# Shaping a minibinder against a DUF262 domain-containing protein

An arginine on a proline-rich loop is the landmark of this site on a DUF262 domain-containing protein from Cytophagales. Beside it lie helices rich in leucine and glutamine. The structures and binding effects described here are plausible, but all are computed and none measured.

Target sequence: MLRFYLLADEAPNPQPTALERLPPAGELTEDSFAQLQHQRLVEGRLDYHTGFRWSSSAVQAKLQLLLQQFPQVRPATDPGATAEQQLLLILLNASAQHTGVFALAG

Starting binder, 63 residues: MSLVERLLAEQGWSDDDLLQWLDSRDRRVGFGSPAGRRSLRMARRVVPSRVVRRAMARSRARQ

The binder's first helix lays Leu7 against target Leu63, Gln64 and Leu67. In the following loop, Trp13 meets target Arg74, Pro75, Leu88 and Leu92. The second helix runs from target Arg74 past Asn93 to Pro24, and the third reaches target Gln97. Each step modifies the working design, meaning the best so far.

## The second helix and its neighbours

Step 1 changes glutamine 20 to methionine, serine 24 to leucine and methionine 42 to arginine. Due to these substitutions, the predicted interaction is badly undermined. Position 20 loses target Thr77, position 24 shifts from target Leu89 to Pro75 and Ala76, and the third helix's Arg42 hydrogen-bonds to target Gln97. The larger leucine may crowd the loop, but no substitution is isolated.

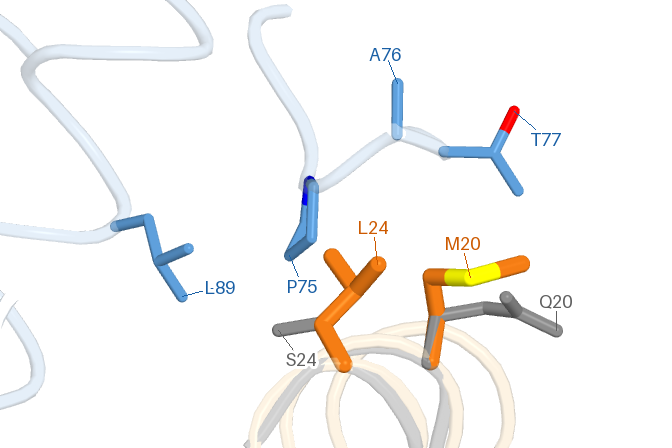
Glutamine 20 to methionine and serine 24 to leucine, old side chains gray and new orange, with target Pro75, Ala76, Thr77 and Leu89 in blue. Dashes in these pictures mark polar contacts in a single prediction; the description keeps to bonds found in a majority of the models.

In step 2, changing tryptophan 21 to glutamate, arginine 27 to alanine and arginine 38 to histidine greatly weakens predicted binding. No reliable complex emerges. Binder Trp21 had covered target Leu92 and Ala96 and hydrogen-bonded to Asn93, while both arginines made little contact. A charge on that greasy patch is the likeliest culprit.

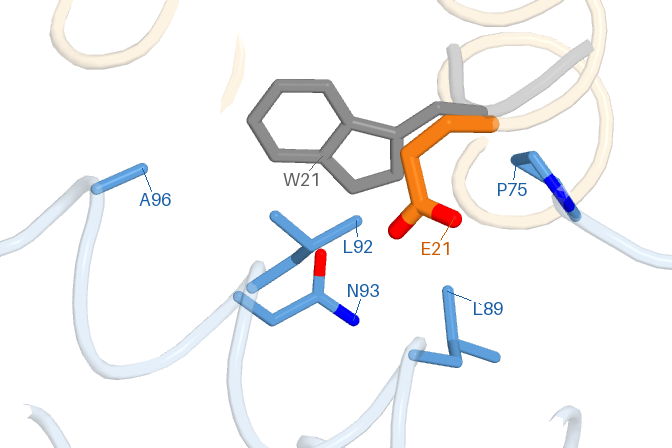
Tryptophan 21 to glutamate, overlaid on the earlier pose, near target Leu92, Asn93 and Ala96.

Step 3 tests aspartate 17 to alanine, and the computed verdict is strongly detrimental. The aspartate forms a salt bridge with target Arg74, which a methyl group cannot do, and the variant has no dependable placement. The charge pair probably helps locate the second helix.

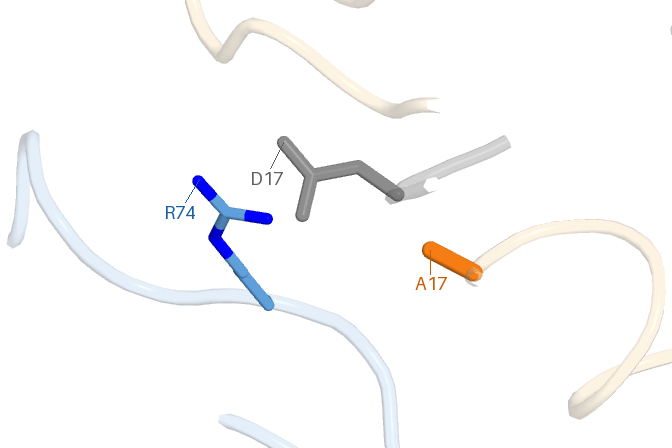
Aspartate 17 to alanine beside target Arg74.

Step 4 changes arginine 25 to phenylalanine, and as a result the modelled interaction is reinforced. Both side chains rest on target Asn93. Elsewhere, binder Trp21 gains target Pro75, binder Val29 moves from target Pro24 to Pro23, and target Gln97 trades its contact with binder Met42 for a backbone hydrogen bond from binder Ala35. An uncharged, hydrophobic residue may let the helices settle better. Phe25 joins the working design.

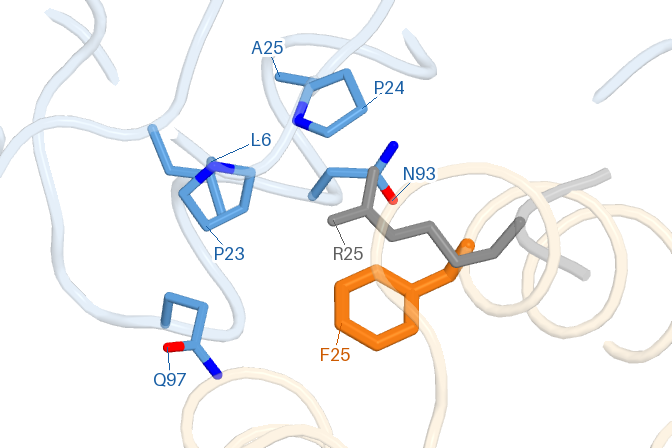
Arginine 25 to phenylalanine, with target Pro23, Pro24, Asn93 and Gln97.

## The flanking helices

In step 5, leucine 7 to asparagine is predicted to weaken binding sharply. The leucine lies against target Leu63 and Leu67, whereas the variant cannot be placed with confidence. Asparagine is similar in size, so the likely problem is a polar amide facing hydrocarbon.

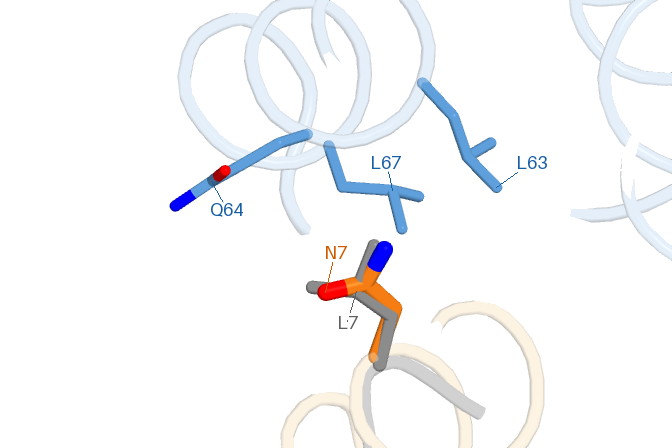
Leucine 7 to asparagine opposite target Leu63, Gln64 and Leu67.

For step 6, alanine 35 to lysine in the third helix, the predicted verdict is detrimental. The backbone hydrogen bond to target Gln97 survives, while packing moves from that residue to target Pro23. These contacts do not readily explain the decline.

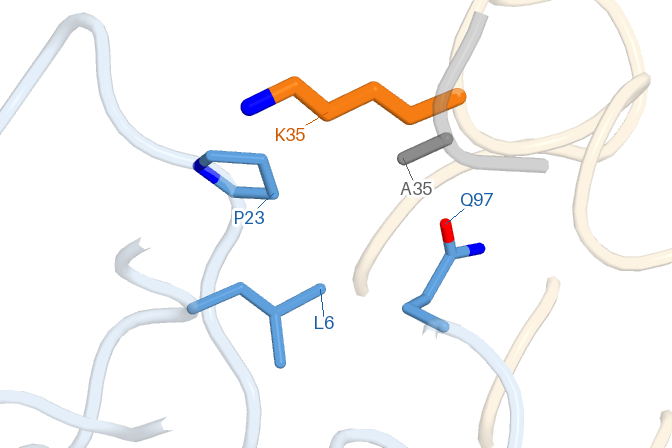
Alanine 35 to lysine near target Leu6, Pro23 and Gln97.

Step 7 combines leucine 7 to histidine, phenylalanine 25 to tyrosine and arginine 38 to isoleucine. With these, the computed interaction is severely undermined. Binder His7 keeps target Leu67 but loses Leu63, and although binder Val4 picks up that leucine, the first helix lets go of target Gln60 and Ser95. Binder Tyr25 adds a hydrogen bond to target Gln97, and Ile38 only grazes target Ala96. Given step 5, the polar histidine is the main suspect.

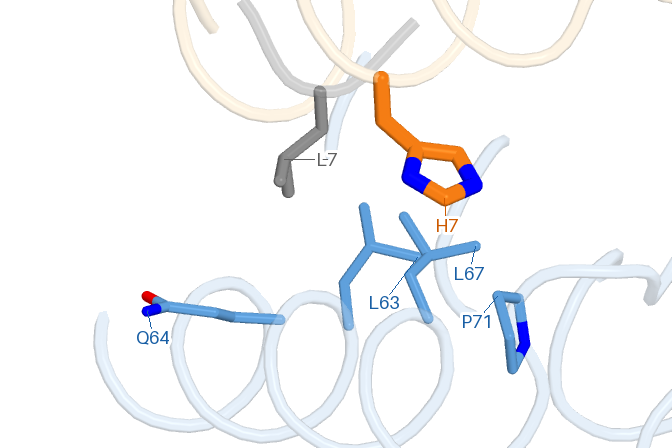
Leucine 7 to histidine, with target Leu63, Gln64, Leu67 and Pro71.

## The target's loops and leucine patch

In step 8, changing aspartate 17 to asparagine, phenylalanine 25 to tyrosine and arginine 28 to lysine greatly weakens modelled binding. No trustworthy pose remains. Previously, binder Asp17 paired with target Arg74, Phe25 touched target Asn93, and Arg28 paired with target Glu27 and Asp78. Losing the charge at 17 would echo step 3, though the other substitutions may contribute.

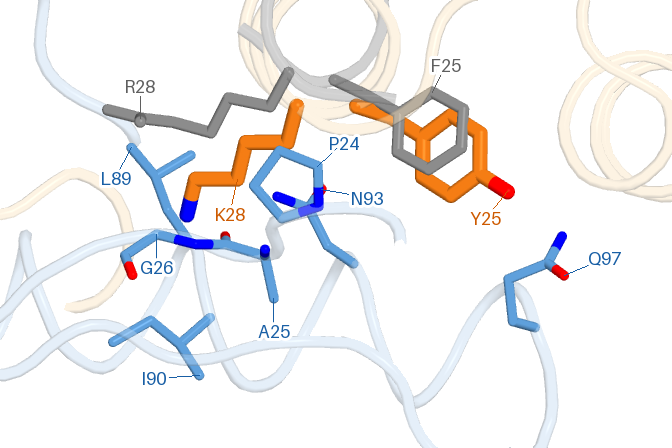
Arginine 28 to lysine and phenylalanine 25 to tyrosine, overlaid on the earlier pose, near target Pro24, Gly26, Asn93 and Gln97.

Step 9 takes glutamine 20 to isoleucine, which is computed to be inconsequential. The isoleucine keeps target Pro75 and adds Ala76, so extra contact with this loop does not automatically pay. The working design keeps its glutamine.

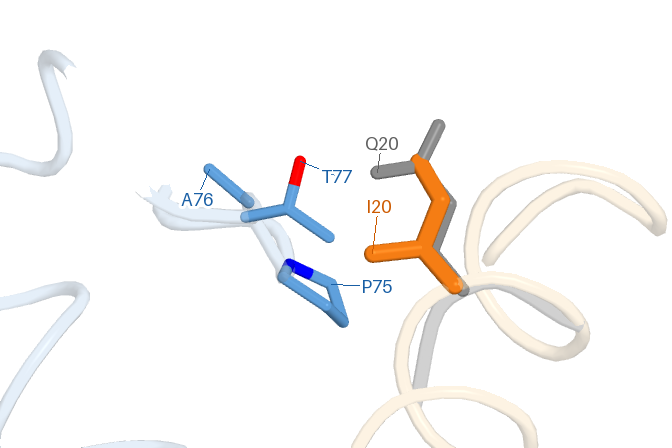
Glutamine 20 to isoleucine beside target Pro75, Ala76 and Thr77.

Step 10 changes leucine 7 to phenylalanine, and the predicted interaction is heavily undermined. The fit against target Leu63 and Leu67 gives way to an uncertain placement. Hydrophobicity alone seems insufficient here, since a broad, rigid ring may not fit between the helices.

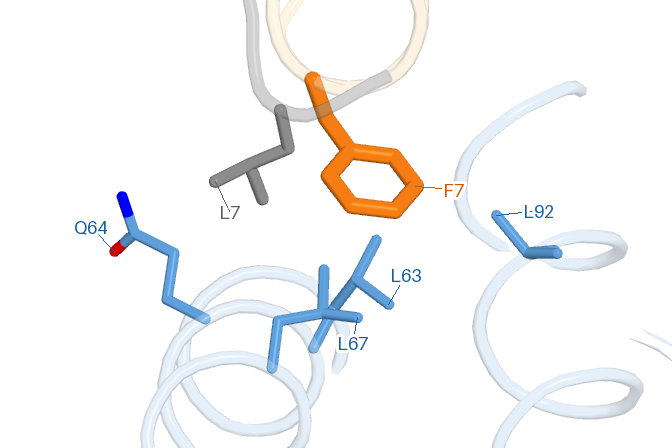
Leucine 7 to phenylalanine among target Leu63, Gln64, Leu67 and Leu92.

In step 11, arginine 28 to valine greatly improves predicted binding. The arginine lay along target Pro24 and Gly26, with salt bridges to Glu27 and Asp78. Valine gives these up and nestles against target Leu6 and Ala25. Binder Val29 leaves target Pro23, while binder Leu3, Val4 and Asp17 gain target Leu63, Ala96 and Pro75, respectively.

Exposed salt bridges often earn little because water competes for both charges, and a compact nonpolar group may let the whole binder sit closer. Val28 is carried forward.

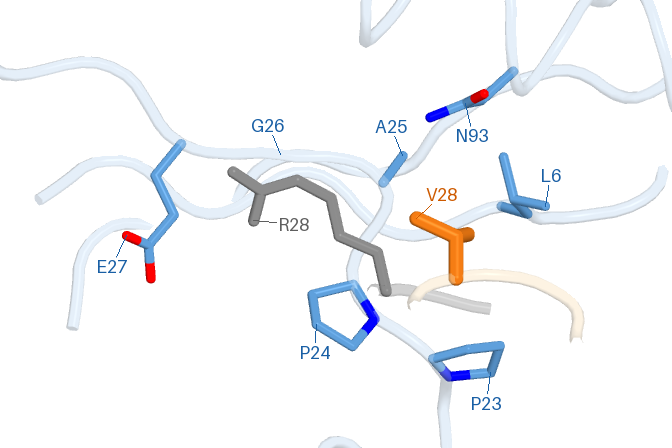
Arginine 28 to valine, with target Leu6, Pro24, Ala25, Gly26 and Glu27.

## The middle of the interface

Step 12 combines glutamine 20 to threonine, tryptophan 21 to valine and serine 39 to valine, and the computed verdict is beneficial. Binder Thr20 keeps target Pro75 and Ala76 but drops the glutamine's hydrogen bonds to Thr77. Binder Val21 holds target Pro75 and Leu92, giving up Leu89 and the bond to Asn93. On the third helix, Val39 merely brushes target Ala96 and Gln97, to which serine had hydrogen-bonded.

Meanwhile, binder Gln11 and Trp13 gain hydrogen bonds to the target backbone at Pro71 and Val73, and binder Phe25 reaches target Leu92, although some packing on target Gln60, Leu67 and Leu89 is lost elsewhere. Smaller central side chains may let the two loops meet more closely, but credit belongs to the set. All three enter the working design.

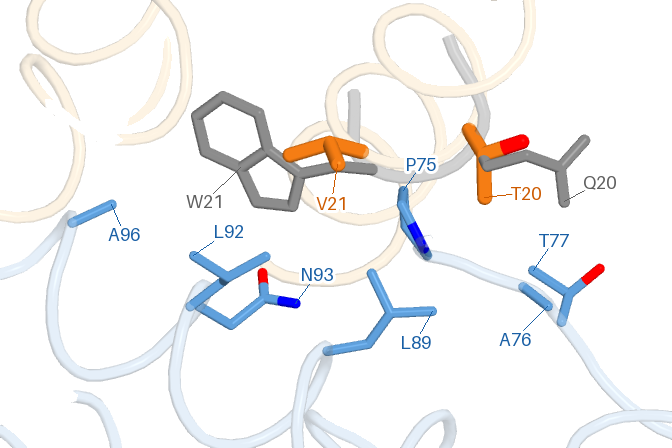
Glutamine 20 to threonine and tryptophan 21 to valine, with target Pro75, Ala76, Thr77, Leu92 and Asn93.

Step 13 changes leucine 7 to isoleucine, aspartate 17 to glutamate and valine 29 to glycine, leaving the modelled interaction essentially undisturbed. Binder Ile7 keeps target Leu63 and Leu67 and adds Leu92, Glu17 preserves the bridge to target Arg74, and Gly29 nearly loses the valine's contact with target Gln97. The first two conserve their chemistry, which probably explains the tolerance. None is kept.

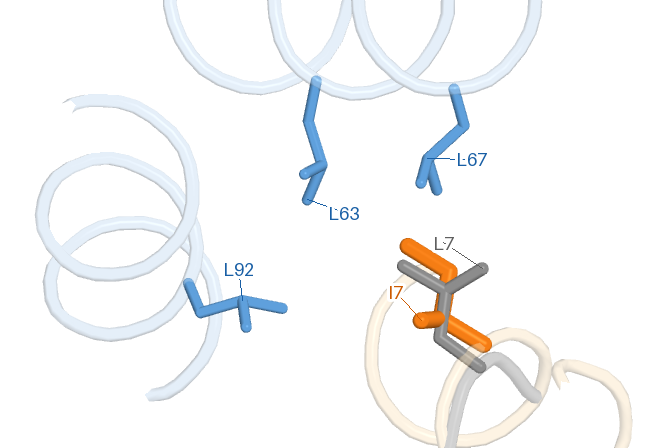
Leucine 7 to isoleucine against target Leu63, Leu67 and Leu92.

In step 14, changing tryptophan 13 to tyrosine, serine 24 to aspartate and arginine 27 to glutamate is expected to weaken binding severely. The variant finds no convincing pose. Binder Trp13 had spanned target Arg74, Pro75, Leu88 and Leu92 while bonding to the Val73 backbone, a combination tyrosine may be unable to match. However, binder Ser24 had hydrogen-bonded to target Asn93, and even the peripheral position 27 reverses charge, so the new acids could share the blame.

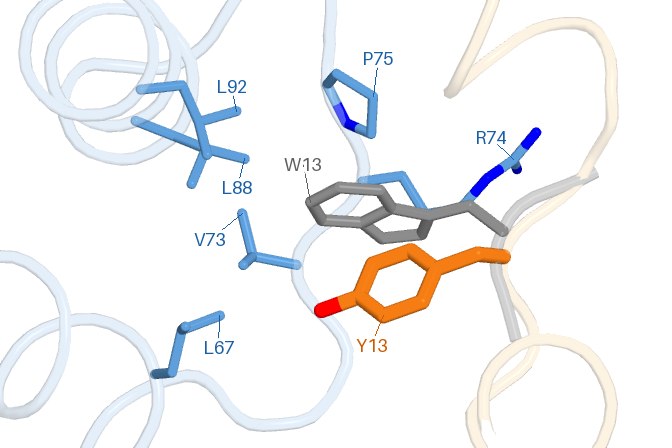
Tryptophan 13 to tyrosine, overlaid on the earlier pose, with target Val73, Arg74, Pro75, Leu88 and Leu92.

## Along the first and second helices

Step 15 tests leucine 7 to valine, arginine 27 to glycine and arginine 38 to isoleucine, and the predicted verdict is inconsequential. The shorter Val7 retains target Leu67 without reaching Leu63. Both binder arginines were only skimming the target, and their replacements make no lasting contact. A smaller aliphatic residue thus seems acceptable at 7, but the working design stays as it is.

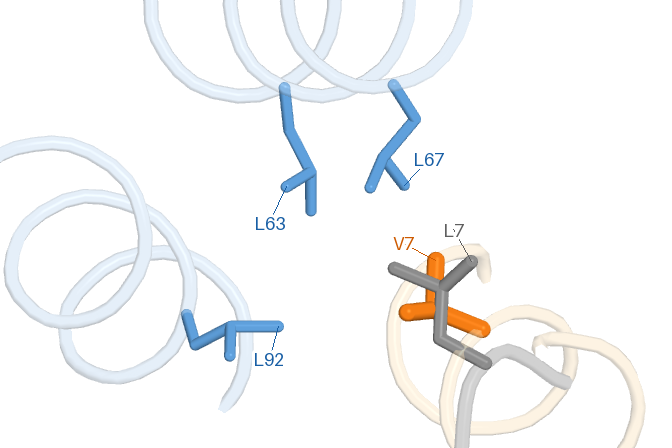
Leucine 7 to valine near target Leu63, Leu67 and Leu92.

Step 16 changes phenylalanine 25 to isoleucine, and the computed interaction is largely undisturbed. The ring sits on target Leu92, Asn93 and Ala96, whereas isoleucine only lightly touches Asn93, Ala96 and Gln97. The gain in step 4 may therefore owe more to replacing arginine with something nonpolar than to aromaticity. Phenylalanine stays.

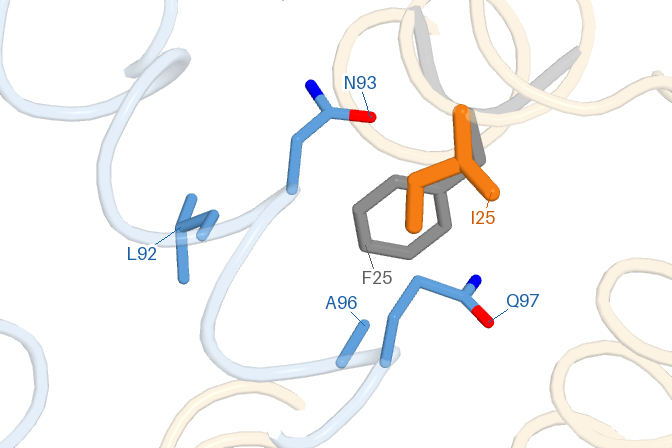
Phenylalanine 25 to isoleucine beside target Leu92, Asn93, Ala96 and Gln97.

In step 17, aspartate 17 to glutamate alone has no appreciable effect on predicted binding. Either acid contacts target Pro75 and pairs with Arg74, although binder Gln11 loses its bond to the target Pro71 backbone. Charge appears to matter more than length, and aspartate is retained.

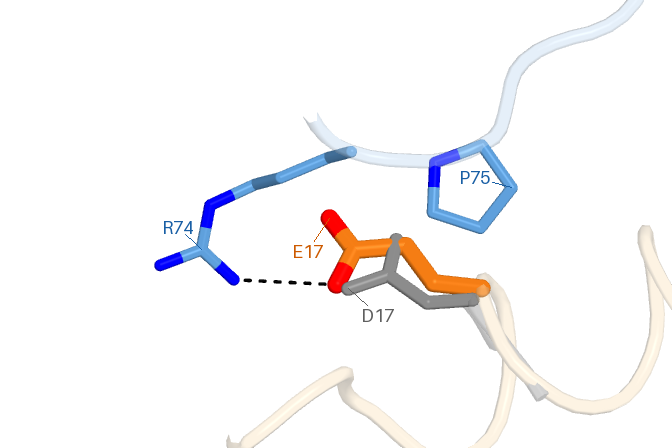
Aspartate 17 to glutamate, with target Arg74 and Pro75.

Step 18 combines valine 4 to alanine, aspartate 17 to glutamate and threonine 20 to valine, and the modelled verdict is neutral. Binder Ala4 loses target Leu92 but keeps Ser95 and Ala96, adding a backbone hydrogen bond to that serine. Binder Glu17 behaves as before, and Val20 adds target Leu89 to Pro75 and Ala76. Small gains and losses may cancel, and none of these substitutions is adopted.

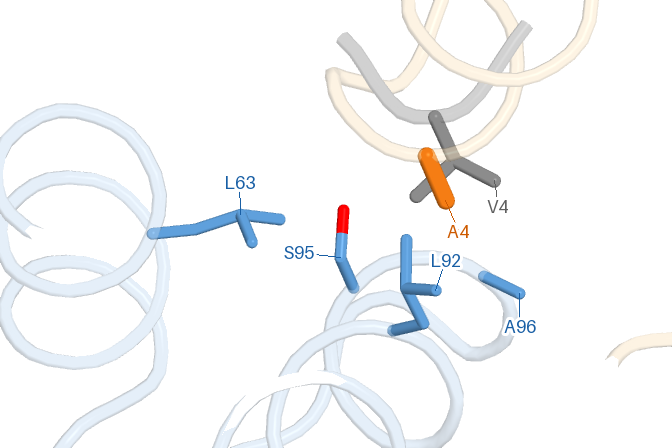
Valine 4 to alanine near target Leu63, Leu92, Ser95 and Ala96.

## The whole interface

The best design is the one from step 12, predicted to bind far better than the start. It carries glutamine 20 to threonine, tryptophan 21 to valine, arginine 25 to phenylalanine, arginine 28 to valine and serine 39 to valine.

Final binder: MSLVERLLAEQGWSDDDLLTVLDSFDRVVGFGSPAGRRVLRMARRVVPSRVVRRAMARSRARQ

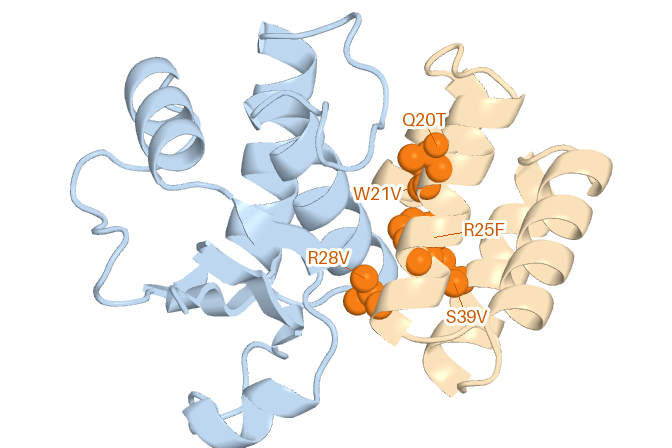
The final complex, with the target pale blue, the binder pale orange and side chains that differ from the start as orange spheres.

The predictions favor a mostly hydrophobic face with one well-placed charge. Binder position 17 needs an acid, either aspartate or glutamate, opposite target Arg74. Position 7 needs a branched aliphatic side chain for the patch at target Leu63 and Leu67. Tryptophan at 13 is worth keeping for its reach from the target's loop to Leu88 and Leu92, though it is never replaced on its own.

Along the second helix, the clearest predicted gain comes from valine at 28, against target Leu6 and Ala25. Position 25 suits phenylalanine or isoleucine near target Asn93, and compact threonine and valine at 20 and 21 do well together with valine at 39.

The predictions argue against a polar or aromatic residue at 7, a neutral one at 17, arginine at 25 or 28, and lysine at 35. Acids at 21, 24 and 27 are suspect too, though only on the evidence of combined substitutions.